Interviewer: A tyrosine projects from a helix at the heart of this site, on a PadR family transcriptional regulator from Microbacteriaceae. The target sequence is: MSVRMSILAMVSRHPGYGYLLRAEFDRRTGATSPLNVGQVYKTLDTLERDGLVTRSEQTDADGHVFYEATAAGHAAVAEWLTTAEETSTPSRSDLAVKVAVASTLPGVDIERMLQAQRQAALARLHRLTRETPTEGPGLGPRLVADAILFEAETELRWLDHVEQRIRTACATGTALEVAFDIDPPRRGRPRRTDKPEASEASD

The starting design, an 84-residue minibinder, is: SYELFKGLPFTEAFRIKLLRFIFYGGEVLSPIEQRLIELFFRKLFEKYGSDNFDDDDDDDDEEEQEKFYKMFTSLFDEFLAEVQ

Structure prediction before any mutation:
Amino acid sequence: MSVRMSILAMVSRHPGYGYLLRAEFDRRTGATSPLNVGQVYKTLDTLERDGLVTRSEQTDADGHVFYEATAAGHAAVAEWLTTAEETSTPSRSDLAVKVAVASTLPGVDIERMLQAQRQAALARLHRLTRETPTEGPGLGPRLVADAILFEAETELRWLDHVEQRIRTACATGTALEVAFDIDPPRRGRPRRTDKPEASEASD
Amino acid sequence: SYELFKGLPFTEAFRIKLLRFIFYGGEVLSPIEQRLIELFFRKLFEKYGSDNFDDDDDDDDEEEQEKFYKMFTSLFDEFLAEVQ
Repeated sequence: MSVRMSILAMVSRHPGYGYLLRAEFDRRTGATSPLNVGQVYKTLDTLERDGLVTRSEQTDADGHVFYEATAAGHAAVAEWLTTAEETSTPSRSDLAVKVAVASTLPGVDIERMLQAQRQAALARLHRLTRETPTEGPGLGPRLVADAILFEAETELRWLDHVEQRIRTACATGTALEVAFDIDPPRRGRPRRTDKPEASEASD
Repeated sequence: SYELFKGLPFTEAFRIKLLRFIFYGGEVLSPIEQRLIELFFRKLFEKYGSDNFDDDDDDDDEEEQEKFYKMFTSLFDEFLAEVQ
């Protein structure tokens, strides 16, 4: 969704073609997740199909066919800019489920698991710091890098919180482990040839 | 027409350069090379529809990714042969 609307928003300000729009997106976001050119042309095709962009009849000196936003396209951008984004973070949701499940399993060294996760978050933070040059990038790339930085710092803070909650539960005797709520497994007893029982028995 | 592209070197190295740009994005293309890529995607989507090239979770399967790559490069090779 955000790539589609970003392409439309840029086209709404300046007519563009796929190669140009890919380069402009990467330049404005710092290329932390570079766009594939095929994705851009697919996006333009779907936007045109939806009536949000149209092809210019004119080409530039190099023969590029430019796209420009329609009235519907401009309206969609205006609505997008005033509509709040959903702030779901699937990777943190997956981690939260992993930690929750692990905390209920017998014999799990959860402290070691949390330490491994903390080291991974620190490694991401270190890599970001080394790979983000200070060559005077525009505000856009800096904001994207800041978001990644804050996500890593938030994960570290949450891991500290999880560790504290687990320590408190252990200190107050709160049970962490959860047994399966199922019938005991069927005993694999073989068929007997004698039974002392006088009544019928069936398994 | 394809008259704009007659001066291009349709060699194996050129083909690889364009495919690397399409899949990995690290190549710098001349304006005429950019126009060639633009034309390819336009014709591809006109003929087969853009919906057939989705980047959904089904692409995580290594076998399916290999089949997609082979199909895509075959279509690209047909396009280059047509332009050439």

What evidence do we have on its mutants?

Designer: Every structure and effect here is computed, and none is measured. Each mutation is made in the binder and compared with the best design so far.

Interviewer: Does Ser74Gln tend to improve or spoil binding?

Designer: It is predicted to do neither. Position 74 lies on the binder's third helix, where neither side chain keeps a lasting contact with the target. Serine stays.

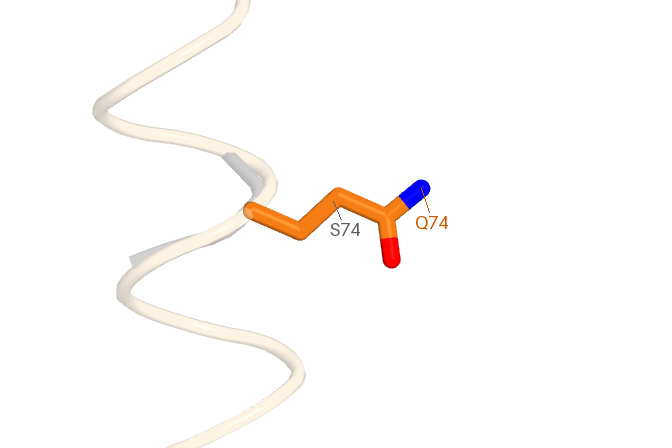
Ser74Gln, with the old side chain gray and the new one orange; target residues, blue in the close-ups, are too distant to appear here. Only one of the repeated predictions is pictured each time, with dashes for its possible hydrogen bonds; some don't hold up in repeat predictions, and the text doesn't count them.

Interviewer: How does Phe45Asp change binding?

Designer: It severely erodes predicted binding. Phe45, on the binder's second helix, rests against the target's Tyr41, that central tyrosine, as well as Lys42 and Asp45. The mutant cannot be placed reliably on the target. Aspartate probably gives up that packing while bringing a negative charge close to the target's Asp45.

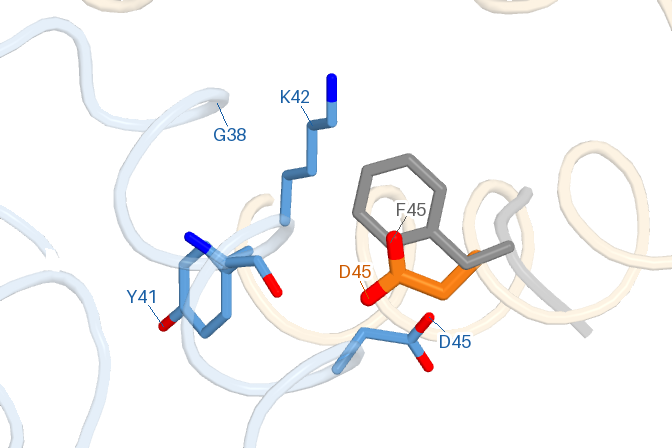
Phe45Asp, overlaid on the earlier design's pose, with target Gly38, Tyr41, Lys42 and Asp45.

Interviewer: How would Leu4Lys change engagement with the target?

Designer: It leaves modelled engagement about the same. This loop leucine has no persistent partner on the target, and lysine only grazes the target's Asp62, apparently too lightly for their opposite charges to matter. Leucine stays.

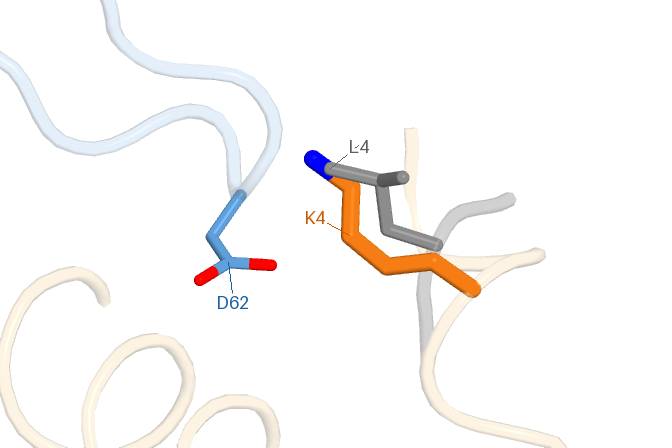
Leu4Lys with target Asp62.

Interviewer: Verdict on Pro31Gly?

Designer: Detrimental, by prediction. Pro31, early in the binder's second helix, leans on the target's loop residue Asp62. With glycine, the binder's placement becomes uncertain. Proline restrains a backbone while glycine frees it, so the cost may come from both added flexibility and lost packing.

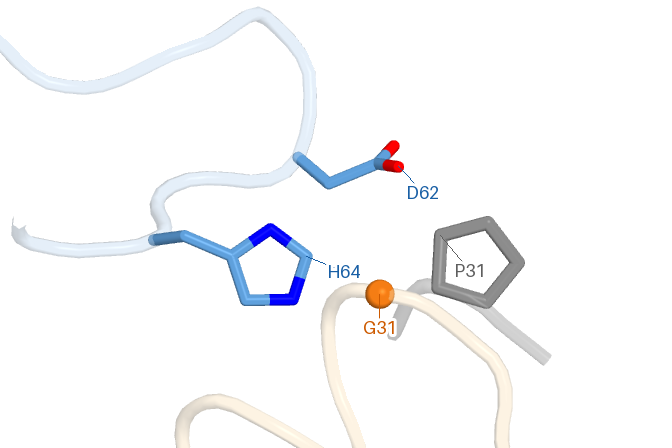
Pro31Gly with target Asp62 and His64.

Interviewer: Does Ile22Leu leave binding intact?

Designer: Yes, predicted binding is essentially untouched. Either residue, on the binder's first helix, hydrogen-bonds to the target's Asn36 through its backbone, which may be why the swap matters so little. Isoleucine stays.

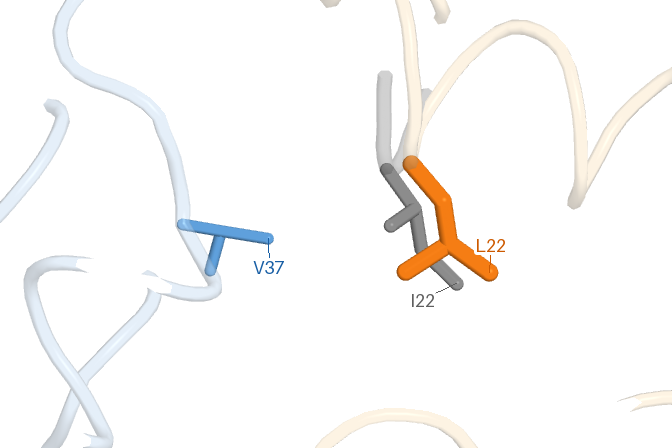
Ile22Leu with target Val37.

Interviewer: Would Leu29Met improve binding or spoil it?

Designer: Neither, the prediction suggests. In this binder loop, leucine lies against the target's Tyr19 and forms a backbone hydrogen bond to it. Methionine, also nonpolar and similar in size, does both too. The starting design remains the best design so far.

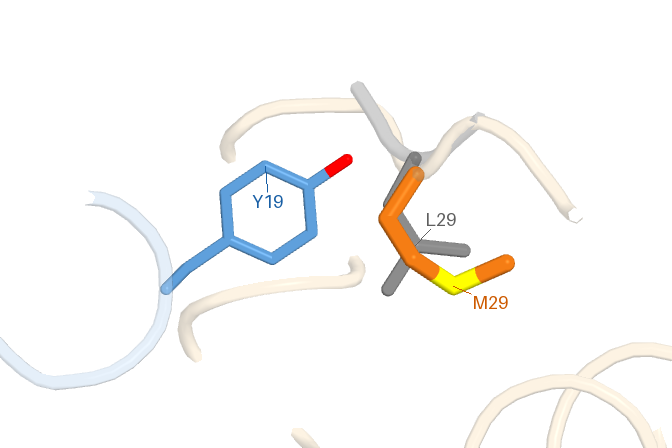
Leu29Met with target Tyr19.

Interviewer: Briefly, what does Glu38Thr do?

Designer: It sharply erodes computed binding. From the binder's second helix, Glu38 packs against the target's Tyr41 and hydrogen-bonds to its His64 and the backbone of its Val65. No dependable bound arrangement emerges with threonine, which is probably too short to span those partners and is also less suited to a helix.

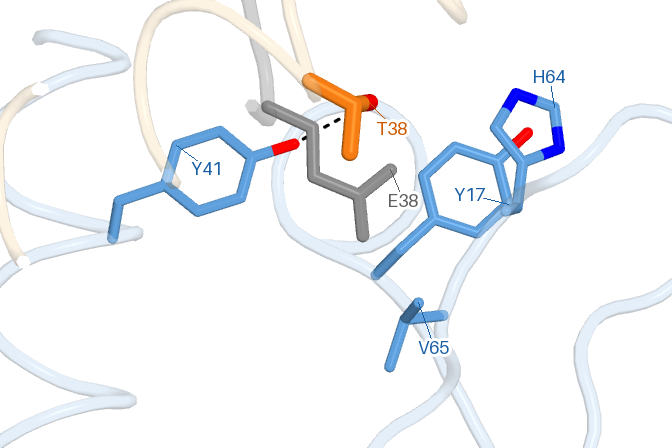
Glu38Thr with target Tyr17, Tyr41, His64 and Val65.

Interviewer: How would Asp55Phe change engagement?

Designer: It greatly strengthens predicted engagement. Aspartate, in a binder loop, only brushes the target's Gln39, whereas phenylalanine settles against its Asn36, Gly38, Gln39 and Lys42. A ring can lie over a glycine and along the carbon portions of polar side chains, and that seems to outweigh a lost salt bridge between binder Asp54 and target Lys42. This becomes the best design so far.

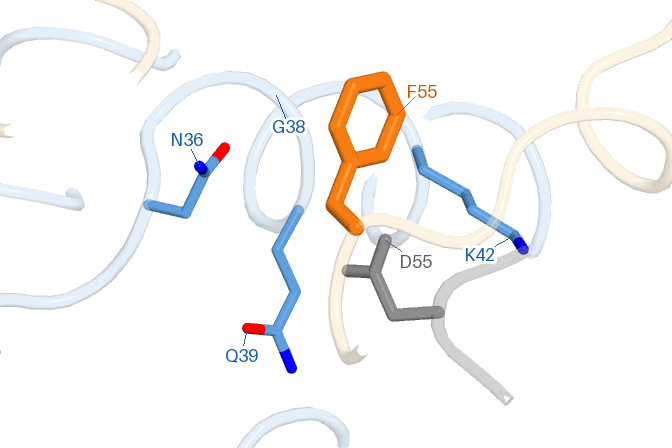
Asp55Phe with target Asn36, Gly38, Gln39 and Lys42.

Interviewer: Your verdict on Phe21Tyr?

Designer: Beneficial, as modelled. On the binder's first helix, phenylalanine touches the target's Tyr19, Arg22 and Val37, and tyrosine keeps Tyr19 and Val37. Elsewhere, binder Ile37 gains packing against target Tyr41, while the hydrogen bonds from binder Ile22 to target Asn36 and from binder Glu38 to target His64 disappear. These mixed changes don't clearly explain the gain. Tyr21 is carried forward with Phe55.

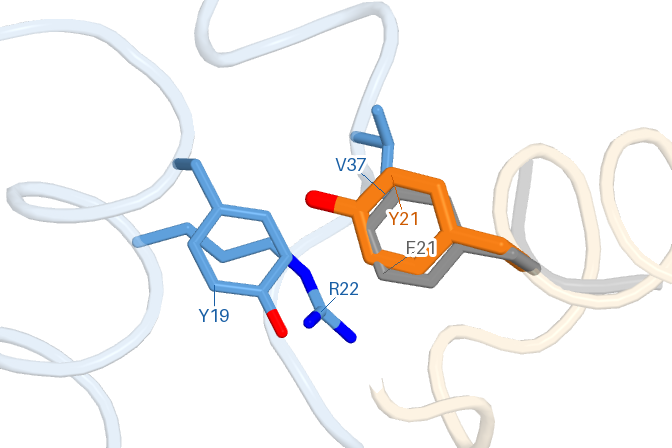
Phe21Tyr with target Tyr19, Arg22 and Val37.

Interviewer: Does Phe55His leave binding intact?

Designer: No, it is expected to impair binding. Histidine touches the target's Asn36 and Gly38 and hydrogen-bonds to Asn36, but gives up phenylalanine's packing against Gln39 and Lys42. Binder Phe53 also loses its backbone hydrogen bond to target Lys42, though binder Arg42 gains contact with target Arg55. The larger, nonpolar ring seems worth more than the new hydrogen bond, and it stays.

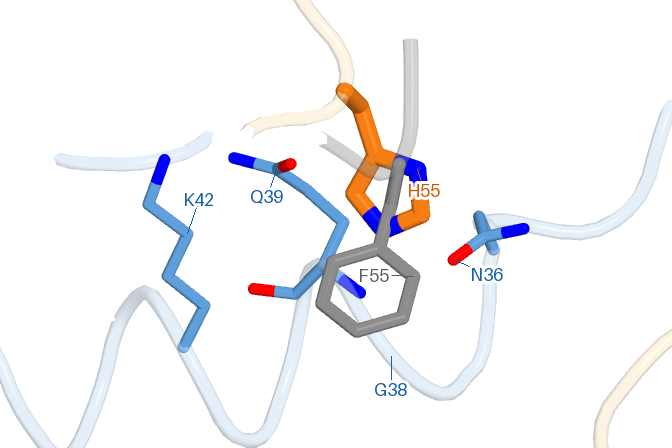
Phe55His with target Asn36, Gly38, Gln39 and Lys42.

Interviewer: Does Gln34Trp tend to improve or spoil binding?

Designer: It is predicted to spoil it badly. Gln34, on the binder's second helix, lies against the target's Tyr19 and hydrogen-bonds to its His64. Tryptophan touches both and reaches the target's Tyr17, but loses that bond. Binder Leu29 also loses its packing and hydrogen bond with target Tyr19, while binder Ile22 gains a backbone bond to target Val37. The bulky ring may crowd out a useful neighbor, so glutamine stays.

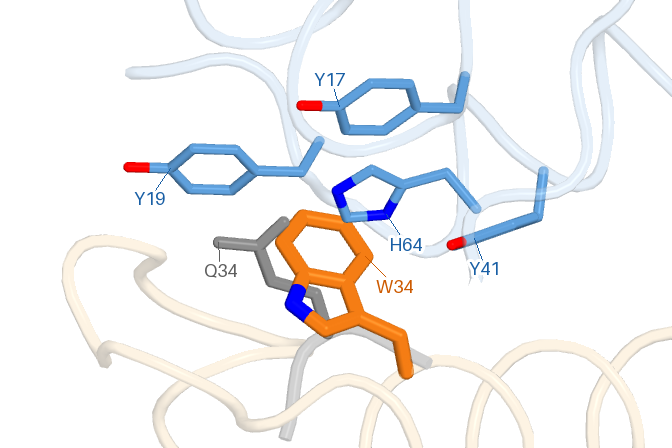
Gln34Trp with target Tyr17, Tyr19, Tyr41 and His64.

Interviewer: In short, how does Arg35Val change binding?

Designer: It boosts predicted binding. Arginine, on the binder's second helix, contacts the target loop at Asp62 and Gly63 and hydrogen-bonds to the Asp62 backbone. Valine instead sits against that loop's Gly63 and His64. A compact side chain may fit there with less motion to give up, though the contacts alone don't settle it. Val35 joins the best design so far.

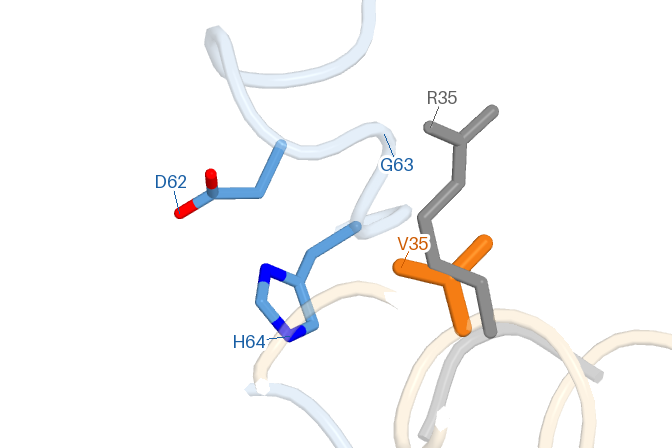
Arg35Val with target Asp62, Gly63 and His64.

Interviewer: What would Phe45His do to engagement?

Designer: It weakens modelled engagement. Histidine keeps the same target partners, Tyr41, Lys42 and Asp45, but nearby contacts shift. Binder Phe55 trades the target's Gln39 and Lys42 for Asn36, and target Lys42 loses its hydrogen bond with binder Phe53 while gaining contact with binder Ser50. The smaller, more polar ring may support that binder loop less well. Phenylalanine stays.

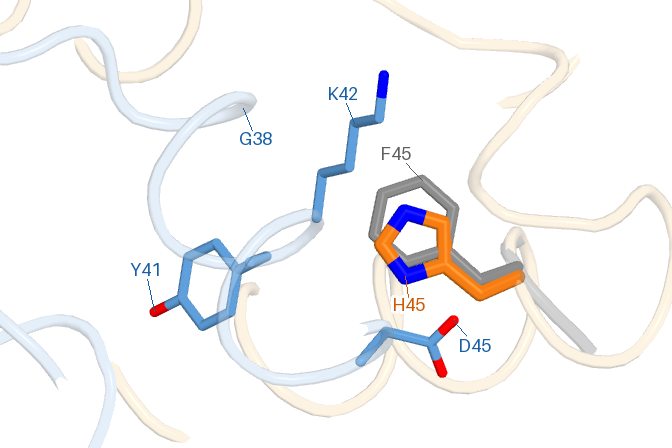
Phe45His with target Gly38, Tyr41, Lys42 and Asp45.

Interviewer: Verdict on Ser50Ala?

Designer: Neutral, as computed. This loop serine touches the target's Asp45 and hydrogen-bonds to it. Alanine keeps the contact without the bond, suggesting that the hydroxyl adds little. The mutation is not kept.

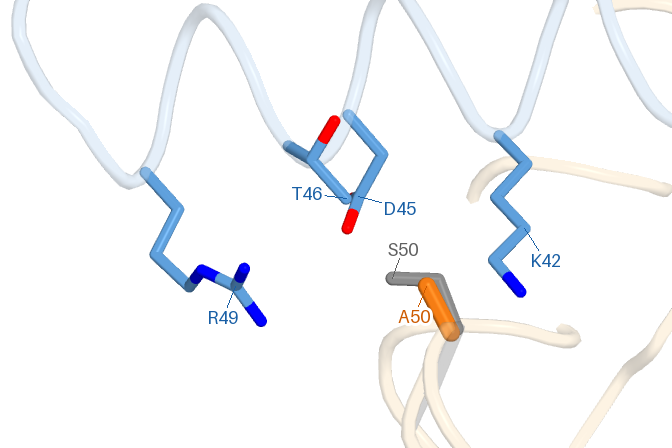
Ser50Ala with target Lys42, Asp45, Thr46 and Arg49.

Interviewer: Does Phe41Leu leave binding intact?

Designer: No, it greatly impairs predicted binding. Phe41, on the binder's second helix, covers the target's Val37, Gly38 and Tyr41, while leucine reaches only Tyr41. Binder Ile37 loses contact with that tyrosine, and binder Gly25 and Leu29 lose their backbone hydrogen bonds to target Arg22 and Tyr19. New contacts from binder Ile22, Gln34 and Arg42 apparently cannot compensate. Phenylalanine is retained.

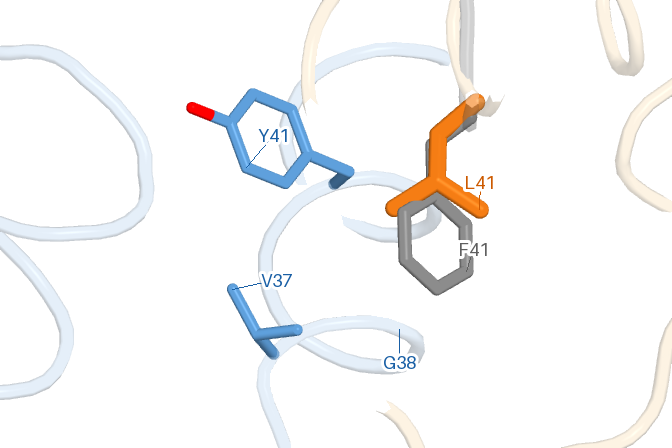
Phe41Leu with target Val37, Gly38 and Tyr41.

Interviewer: Does Phe41Ile tend to improve or spoil binding?

Designer: It is expected to spoil it severely. Isoleucine also keeps only Tyr41 among phenylalanine's target partners. Binder Gly25 loses its bond to target Arg22, and binder Ile37 and Phe55 come away from target Tyr41 and Lys42 respectively, despite new contacts elsewhere. Together, leucine and isoleucine suggest that being hydrophobic is not enough here: it probably takes a broad, flat ring to cover the surface left open at the target's Gly38.

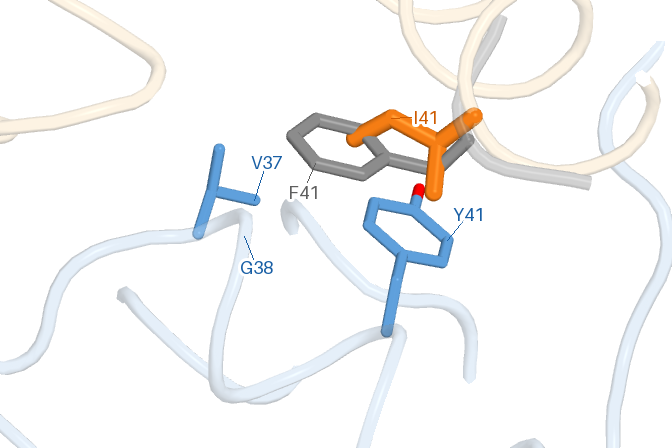
Phe41Ile with target Val37, Gly38 and Tyr41.

Interviewer: Which design comes out best overall?

Designer: Phe21Tyr+Arg35Val+Asp55Phe, which has a confidently modelled interface and is predicted to bind far better than the start. Its sequence is: SYELFKGLPFTEAFRIKLLRYIFYGGEVLSPIEQVLIELFFRKLFEKYGSDNFDFDDDDDDEEEQEKFYKMFTSLFDEFLAEVQ

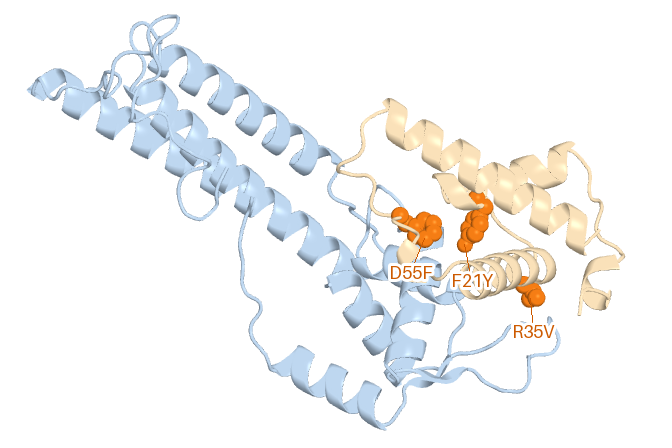
The whole complex, with the target pale blue, the binder pale orange and the Phe21Tyr+Arg35Val+Asp55Phe side chains as orange spheres.

Interviewer: So what does this target want from a binder?

Designer: The predictions favor aromatic packing along the target helix that carries Gly38, Tyr41 and Lys42, supplied by phenylalanines at binder positions 41, 45 and 55. Around the target's Tyr19, they favor a binder with tyrosine at 21, glutamine at 34, and leucine or methionine at 29. Facing the target loop from Asp62 to His64, they prefer the binder's rigid Pro31 and compact Val35, with its long Glu38 reaching the target's Tyr41.

They disfavor leucine or isoleucine at binder position 41, aspartate or histidine at 45 and 55, tryptophan at 34, threonine at 38 and glycine at 31. The mutations at 4, 22, 50 and 74 make little predicted difference. Overall, the predictions favor side chains that fit the surface while preserving their neighbors' packing, and an added hydrogen bond is no guarantee of a gain.